# Minibinder variants against a SnoaL-like polyketide cyclase

The target is a SnoaL-like polyketide cyclase from Lentzea.

Target sequence: MTAVAEPSLDVALAATYKKSISEHYKDLALKLQVALNTQDLSLVDGLIHDEFLDVTGPPGMFPDGPEGVRQHILWLNRRFKDAKWEVQQAVAEGTTVVLRVRFTGIETEEGQAAPVGTRFTYAQAHYFEGRDGLLVQHIGVRSEQDISQ

Starting binder sequence: EPWTAEDEKIFKIVEKHLKKLEKTLAKLQALLKRVGDSEMRKLIKAFIKGIKEKIAAAREYLKRAREKRAA

This is the structural model for those sequences.
């Protein structure tokens, strides 16, 4: 046989039930980083709760839910050329996930603290909360500097 | 100045954000008790500081906004 048969529904459900809740939400948060790095917006609907709220930036900057996440991914990749979010560490407990991420990118927007063309390397913290099997909240540290400062 | 529909919209958003920030703070404080890795502990501590600053800012905004609405 040259192809692997897909697992039965019963096998898939058993595997799902054996994964801890924290491992499940950690996997979702990691997959969101894949969406950011690849700009594959099709991944968002499988990750993001309709009530999703990003508390990082100014109130009302992006709509709630998956549409706001899609807009945010596009905005970040427009502003930062060659942007990359490399996960260094992930911790999950219950429904809470915290990621330590190395961000690299090149500033393309006039009027920011650094001139256009400046290459950044920063540590970032990202908090996610899960509910109903999907990510429902994110808070990130938005800084040009290491969080430890 | 009169309290507008836009004022009410932003006010409600900030109230919702404050509730989420307060819950997040509690969860991060609990998580910190269980995390041993020194780099992750530094990260969580810095995050807690940032969350407390955001909470203070939201509370101040809501205080001033309530005063405007009552006038």
């Amino acid at each position: 046989m040259t192809a692997v048969a897909e697992p039965s529904l019963d096998v898939a459900l058993a595997a799902t039930y054996k994964k801890s809740i924290s491992e499940h939400y950690k996997d979702l948060a990691l997959k969101l980083q894949v969406a950011l790095n690849t700009q594959d917006l099709s991944l968002v609907d499988g990750l993001i709760h309709d009530e999703f709220l990003d508390v990082t930036g100014p109130p009302g900057m992006f709509p709630d839910g998956p549409e706001g996440v899609r807009q945010h991914i596009l905005w970040l990749n427009r502003r930062f050329k060659d942007a990359k979010w490399e996960v260094q560490q992930a911790v999950a407990e219950g429904t809470t996930v915290v990621l330590r991420v190395r961000f690299t990118g090149i500033e393309t927007e006039e009027g920011q603290a650094a001139p256009v063309g400046t290459r950044f390397t920063y540590a970032q913290a990202h908090y996610f909360e899960g509910r109903d099997g999907l990510l429902v909240q994110h808070i990130g540290v938005r800084s040009e500097q290491d969080i430890s400062q | 100045e009169p309290w507008t529909a836009e004022d009410e919209k932003i006010f409600k958003i900030v109230e919702k954000h404050l509730k989420k920030l307060e819950k997040t703070l509690a969860k991060l404080q609990a998580l910190l008790k269980r995390v041993g890795d020194s780099e992750m502990r530094k990260l969580i501590k810095a995050f807690i500081k940032g969350i407390k600053e955001k909470i203070a800012a939201a509370r101040e905004y809501l205080k001033r906004a309530r005063e405007k609405r009552a006038a």

Every structure and outcome here is a computational prediction, not a laboratory measurement.

## The salt bridges and the surface around target Ile139

Design 1 tries p.Lys16Glu + p.Arg34Val on the target: a probable impairment of predicted binding relative to the starting design. Both positions lie in the binder's first helix. Lys16 rests against target Leu53 and forms a salt bridge with target Asp64, while Arg34 lies against target Glu93 and pairs with its charge. The edited binder cannot be placed on the target with confidence. Glutamate would face a like charge and valine cannot form a salt bridge, so either edit could contribute. The starting design remains the current lead.

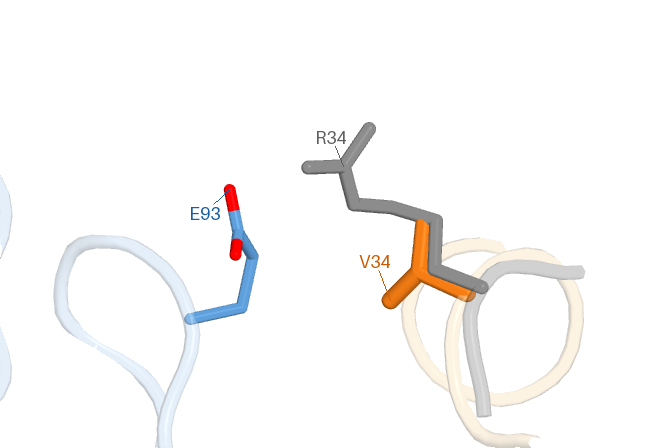
The p.Arg34Val edit beside target Glu93, with the old side chain in gray, the new one in orange and the target in blue. Each close-up shows one of several predicted models, with close polar atoms joined by dashes; the discussion ignores those that don't recur across predictions.

Design 2 is mutant p.Ile51Ala; predicted target binding is diminished. Ile51, in the binder's second helix, sits against Ile139 on a target strand, and with alanine there the binder has no reliable pose. A lone methyl group is probably too short to maintain this hydrophobic contact, and the edit is dropped.

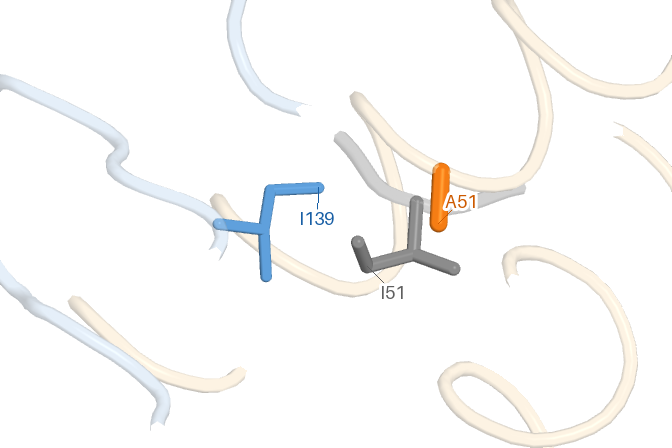
The p.Ile51Ala edit with target Ile139.

For design 3, p.Lys27Leu, the predicted outcome is a loss of affinity. Binder Lys27, in the first helix, lies along target Glu129 and makes a salt bridge with it. The variant's placement is uncertain, so the contacts of leucine are unknown. A purely hydrocarbon side chain likely leaves the target's carboxylate without a polar partner. Lys27 stays.

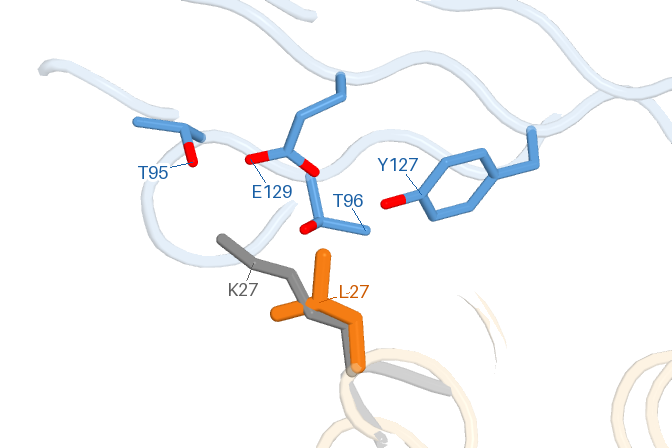
The p.Lys27Leu variant laid onto the earlier design's pose, with target Thr95, Thr96, Tyr127 and Glu129.

Following p.Lys20Ala in design 4, predicted affinity increases greatly, with the current lead as reference. Lys20 in the binder's first helix leans on target Gln137, whereas alanine only grazes target Leu53, Val55 and Gln137. Binder Ala46 also loses its contact with target Ile147.

These contacts alone do not explain the gain. One possibility is that a long, charged side chain crowds this spot, and that alanine, which also favors helix formation, lets the helix settle more comfortably. This design becomes the current lead.

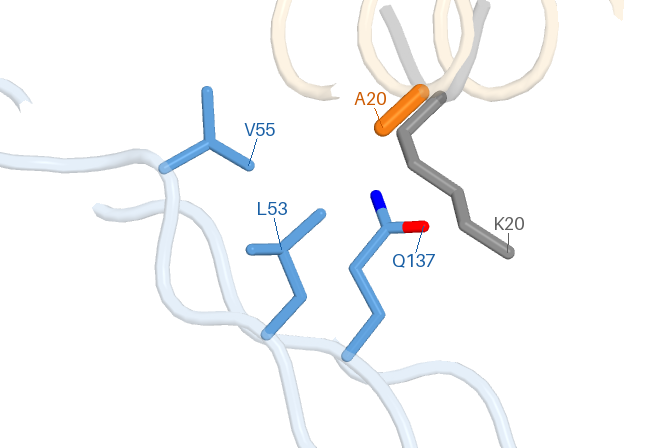
The p.Lys20Ala edit with target Leu53, Val55 and Gln137.

## The target's hydrophobic strands and their polar rim

Design 5 puts p.Phe47Leu on the target: a probable improvement in modelled binding. From the binder's second helix, Phe47 reaches target Val98, Ala125, His126, Tyr127, Ile139 and Val141. Leucine keeps to the same patch but gives up target His126 and Ile139. The smaller, more flexible side chain may fit these strands better than a rigid ring does, even though it touches less of them. Leu47 joins Ala20 in the current lead.

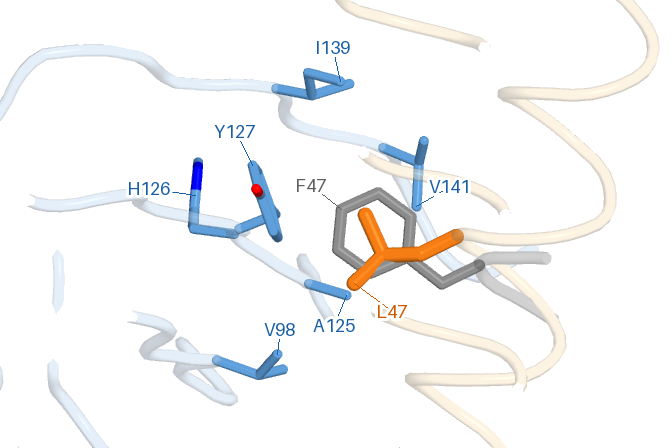
The p.Phe47Leu edit with target Val98, Ala125, His126, Tyr127, Ile139 and Val141.

Design 6 is mutant p.Ile51Arg; computed target binding is sharply diminished. Where binder Ile51 meets target Ile139 in the current lead, the arginine variant yields no dependable arrangement of the two proteins. Burying a charged group against a hydrophobic residue is usually costly, and that is a plausible reason here. Taken with the alanine result, this suggests that the position needs both nonpolar character and enough bulk. The edit is not kept.

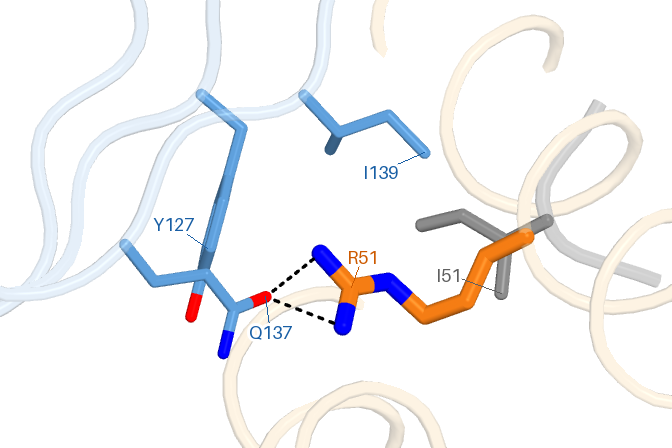
The p.Ile51Arg edit with target Tyr127, Gln137 and Ile139.

For design 7, p.Lys16Arg, the prediction is essentially no change in affinity. Arginine retains the salt bridge that binder Lys16 makes with target Asp64 but no longer rests on target Leu53. Either basic residue appears adequate beside this target loop, and the current lead keeps lysine.

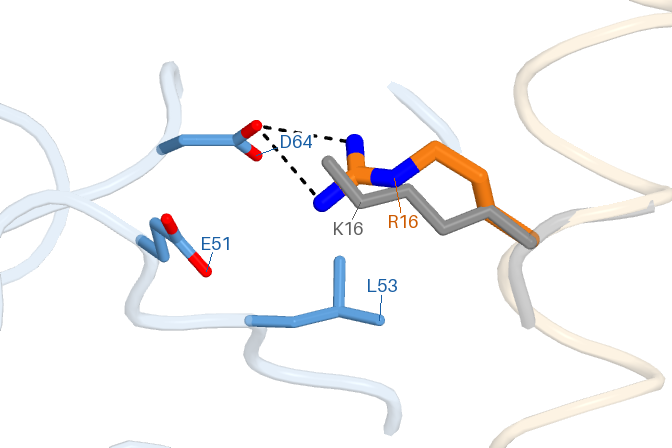
The p.Lys16Arg edit with target Glu51, Leu53 and Asp64.

After p.Leu47Tyr + p.Ile51Leu in design 8, expected affinity falls far below that of the current lead. The edits lie a turn apart on the binder's second helix, where Leu47 covers target Val98, Ala125, Tyr127 and Val141, and Ile51 covers target Ile139. No trustworthy pose emerges for the variant. Tyrosine brings a ring and a hydroxyl to a largely nonpolar patch, while leucine branches at a different carbon from isoleucine. Either could spoil the fit, and neither is carried forward.

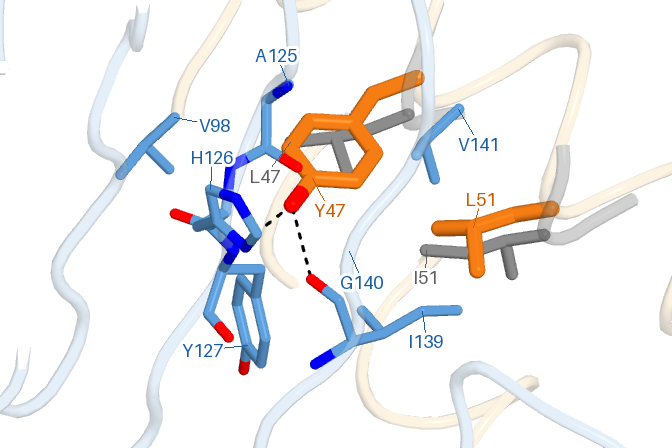
The p.Leu47Tyr + p.Ile51Leu edits with target residues including Val98, Ala125, Tyr127, Ile139 and Val141.

Design 9 tries p.Leu43Val + p.Ile51Gln on the target: a probable large impairment of predicted binding. Both second-helix positions keep their partners. Valine, like leucine, touches target Arg100 and Ala125, and glutamine, like isoleucine, touches target Ile139. The contacts therefore do not explain the drop. A polar amide against a nonpolar surface would fit the earlier results at binder position 51, but valine's lower helix propensity may also matter. The current lead is unchanged.

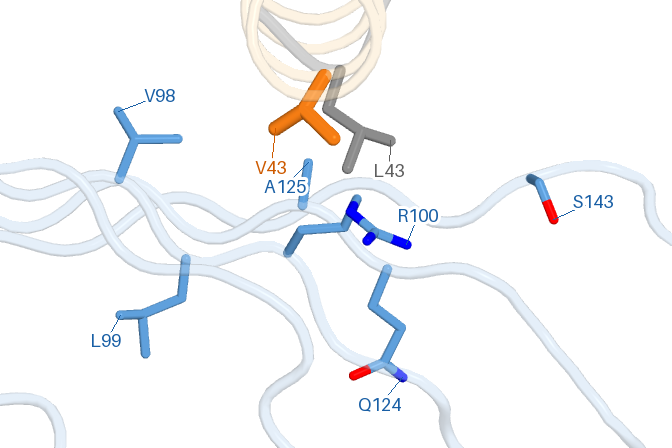
The p.Leu43Val edit with target residues including Val98, Arg100, Ala125 and Ser143.

Design 10 is mutant p.Ile44Arg + p.Lys54Ile; modelled target binding is diminished. In the binder's second helix, Ile44 only brushes target Val98, and arginine in its place forms a salt bridge with target Glu93. Binder Lys54 donates a hydrogen bond to the backbone of target Thr56, which isoleucine cannot do; it just skims target Val141. Binder Lys27 also gains a hydrogen bond to target Thr96 and loses its packing against target Glu129. The lost backbone bond may outweigh the new interactions, although the edits are not tested separately. Both are dropped.

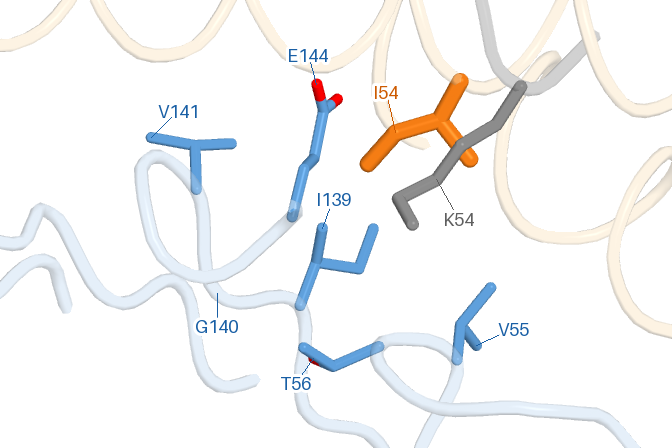
The p.Lys54Ile edit with target residues including Val55, Thr56, Ile139 and Val141.

For design 11, p.Lys16Met + p.Asp37Asn, the predicted outcome is about the same affinity. Methionine keeps the contact with target Leu53 but has no charge to pair with target Asp64. In the binder's loop, Asp37 hydrogen-bonds to target Gln89, while asparagine finds no lasting partner. Packing also lapses between binder Arg34 and target Glu93, and between binder Met40 and target Gln89. The two lost polar links seem dispensable in this setting, perhaps because water can replace them. The current lead stays as it is.

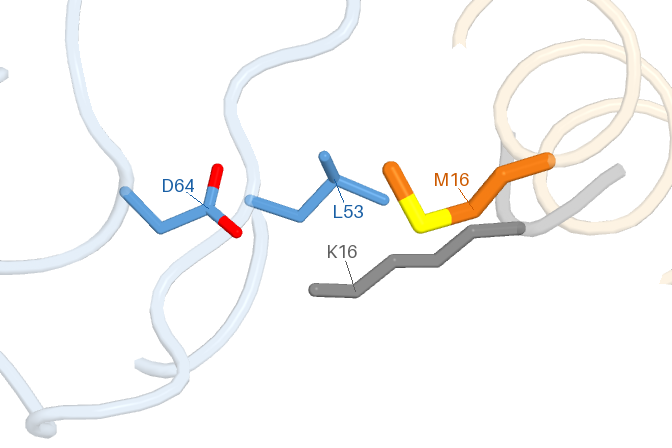
The p.Lys16Met edit with target Leu53 and Asp64.

## Target Tyr127 and the loop from Leu53 to Gly60

Following p.Thr24Ile in design 12, computed affinity increases over the current lead. Thr24, in the binder's first helix, sits against target Tyr127 and Ile139 and hydrogen-bonds to target Gln137. Isoleucine keeps both packing partners and gives up the hydrogen bond. It branches as threonine does but is larger and entirely nonpolar, so better hydrophobic coverage probably more than repays the loss. The current lead now carries Ala20, Ile24 and Leu47.

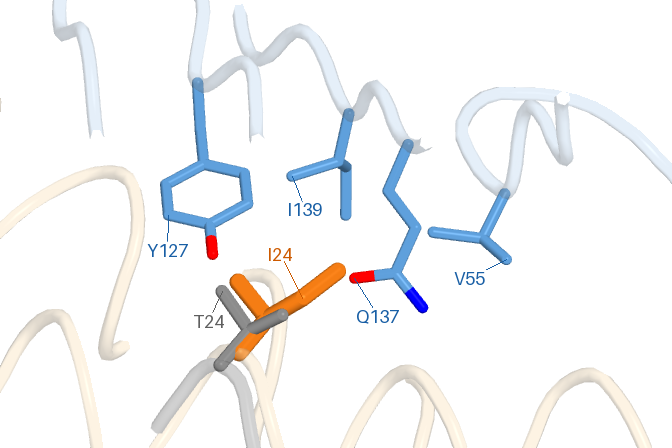
The p.Thr24Ile edit with target Val55, Tyr127, Gln137 and Ile139.

Design 13 puts p.Ile10Met + p.His17Tyr on the target: probably a wash for predicted binding. In the binder's first helix, Ile10 has no persistent contact, and methionine only just reaches target Pro59. Tyrosine retains the contacts of binder His17 with target Leu53, Val55 and Pro59, and adds hydrogen bonds to the backbone of target Asp54 and Gly60. Such bonds may merely replace ones the loop would otherwise make with water. Neither edit is adopted.

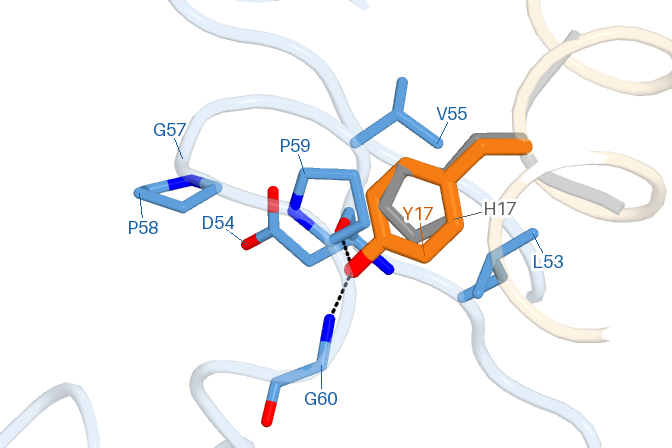
The p.His17Tyr edit with target residues including Leu53, Asp54, Val55, Pro59 and Gly60.

Design 14 is mutant p.Leu21Phe + p.Ile51Phe; expected target binding is greatly diminished. In the current lead, Leu21 of the first helix touches target Val55, and Ile51 of the second touches target Ile139. With phenylalanine at both positions, the binder's location is unresolved. The edits preserve hydrophobicity, so size or shape is the likelier problem, though it cannot be assigned to either ring. Both aliphatic residues stay.

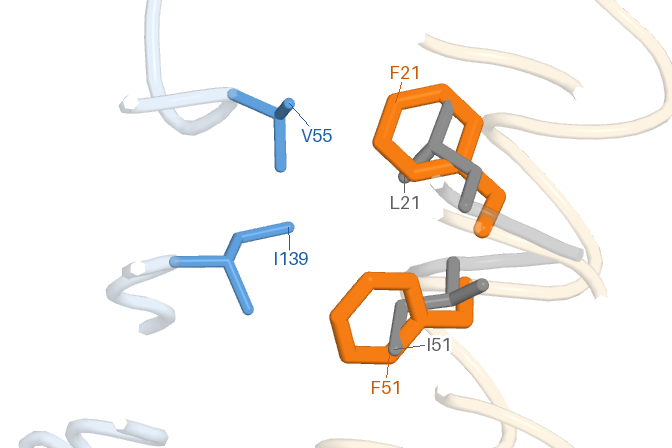
The p.Leu21Phe + p.Ile51Phe edits with target Val55 and Ile139.

For design 15, p.Ile13Trp, the prediction is a loss of affinity. Isoleucine and tryptophan at this first-helix position both lie against target Pro59 and Gly60. Elsewhere, however, binder Val14 loses contact with target Pro59, and binder Lys54 loses its packing against target Thr56. The bulky indole may hold the binder away from the loop at the expense of those contacts. Ile13 is retained.

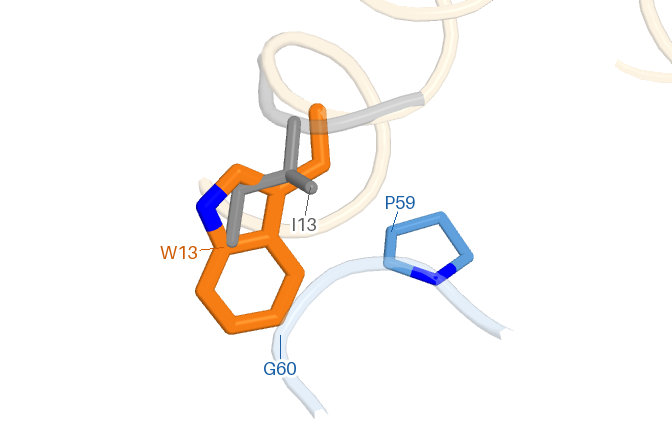
The p.Ile13Trp edit with target Pro59 and Gly60.

After p.Leu47Tyr + p.Lys54Met in design 16, predicted affinity decreases steeply against the current lead. Binder Leu47 occupies the patch formed by target Val98, Ala125, Tyr127 and Val141. Binder Lys54 lies along target Thr56 and Ile139 and hydrogen-bonds to the backbone of that threonine. The variant's pose is too uncertain to read new contacts from. Both designs containing binder Tyr47 fare very badly, which casts suspicion on the ring, but each has a second edit, and here methionine cannot donate lysine's hydrogen bond. The pair is set aside.

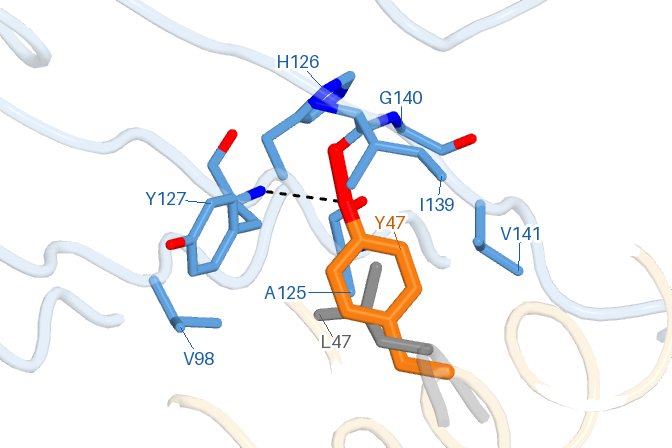
The p.Leu47Tyr edit with target residues including Val98, Ala125, Tyr127 and Val141.

Design 17 tries p.Lys27Gln + p.Lys54Thr on the target: a probable impairment of modelled binding. Binder position 27 trades its packing and salt bridge with target Glu129 for a hydrogen bond to target Tyr127. At binder position 54, threonine makes no consistent contact, so the links to target Thr56 and Ile139 disappear. Binder Ile24 picks up a contact with target Gln137. The result agrees with earlier replacements of these lysines and suggests that their reach and charge are useful, without showing which lysine matters more. Both remain in the current lead.

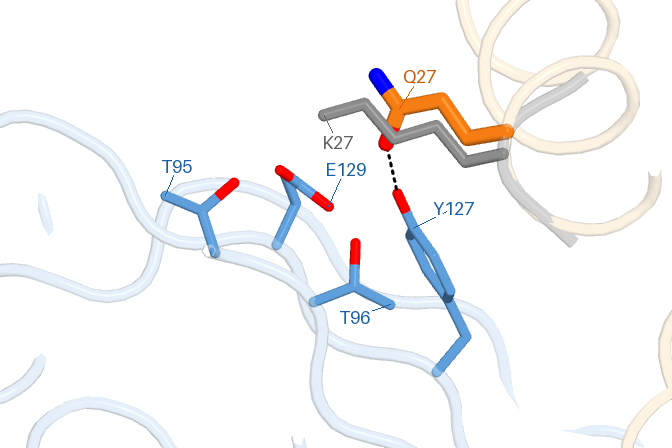
The p.Lys27Gln edit with target Thr95, Thr96, Tyr127 and Glu129.

## The strands around target Arg100

Design 18 is mutant p.Lys23Glu + p.Leu43Ala; predicted target binding is enhanced. Lys23 in the binder's first helix has no stable target partner, and glutamate makes only glancing contact with target Gln137. In the second helix, shortening Leu43 to alanine keeps the contact with target Arg100 and gives up target Ala125. Binder Glu39 now forms a salt bridge with target Arg100, binder Met40 settles against the same arginine, and binder Ile24 gains contact with target Gln137.

The smaller side chain may leave room for the arginine to engage the neighboring binder residues, although the charge reversal at binder position 23 could also contribute. Both edits enter the current lead.

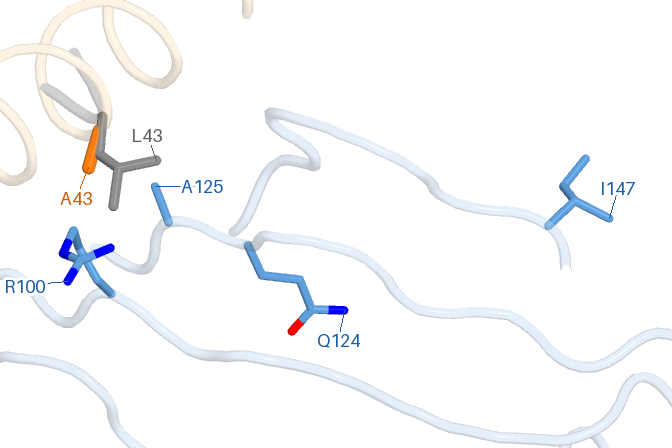
The p.Leu43Ala edit with target Arg100, Gln124, Ala125 and Ile147.

For design 19, p.Leu28Phe + p.Ala43Gln, the computed outcome is a loss of affinity. Leu28 in the binder's first helix touches target Tyr127, and phenylalanine reaches target Val98 as well. Glutamine keeps alanine's contact with target Arg100, adds target Ala125 and hydrogen-bonds to target Ser143. Meanwhile, binder Ile24, Lys27 and Leu31 lose their packing against target Ile139, Glu129 and Glu93, respectively. One or both larger side chains may prop the first helix away from the strands. Neither edit is kept.

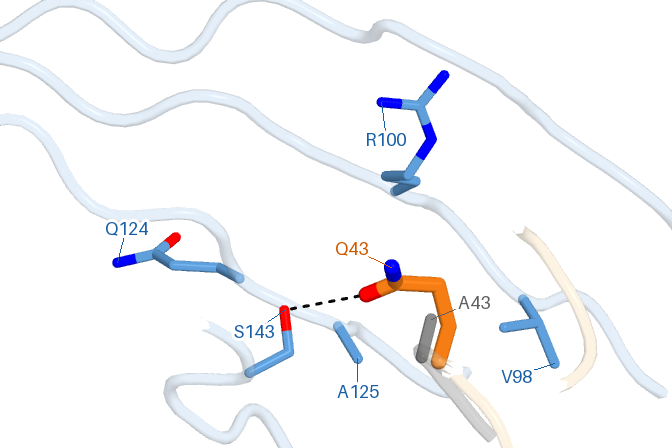
The p.Ala43Gln edit with target Val98, Arg100, Gln124, Ala125 and Ser143.

## The whole interface

The best design overall is design 18, which carries p.Lys20Ala + p.Lys23Glu + p.Thr24Ile + p.Leu43Ala + p.Phe47Leu. It is predicted to bind far better than the starting design, and its interface is modelled with confidence.

Final binder sequence: EPWTAEDEKIFKIVEKHLKALEEILAKLQALLKRVGDSEMRKAIKALIKGIKEKIAAAREYLKRAREKRAA

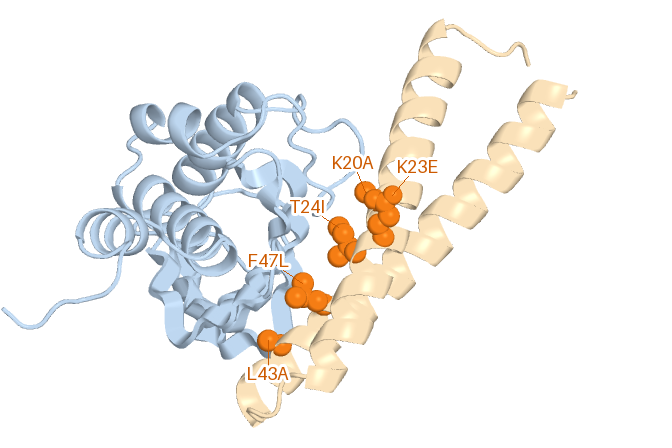
The whole final complex, with the target in pale blue, the binder in pale orange and the side chains that differ from the start as orange spheres.

The predictions favor a binder that lays medium-sized aliphatic side chains across target Ala125, Tyr127, Ile139 and Val141. On the binder, that means isoleucine over threonine at 24, leucine over phenylalanine at 47, and isoleucine at 51, where every design with a replacement fares worse. Binder Ile13, Val14, His17 and Leu21 extend the contact onto the target loop around Val55 and Pro59. Alanine is strongly favored over lysine at binder position 20. It also does well at 43, though only tested together with Glu23, in a design where binder Glu39 and Met40 engage target Arg100.

Around this core, the predictions favor keeping binder Lys27 opposite target Glu129. Evidence from paired edits also supports binder Lys54 at the backbone of target Thr56 and, more tentatively, binder Arg34 beside target Glu93. Binder position 16 is more permissive, accepting arginine or, in a paired edit, methionine.

The changes to avoid on the binder are a very small or charged residue at 51, leucine at 27 and tryptophan at 13. Designs with new aromatic rings at 21, 28, 47 or 51 also fare poorly, though each carries two edits. Across the series, predicted affinity appears to depend more on side chains of suitable size and polarity than on added contacts.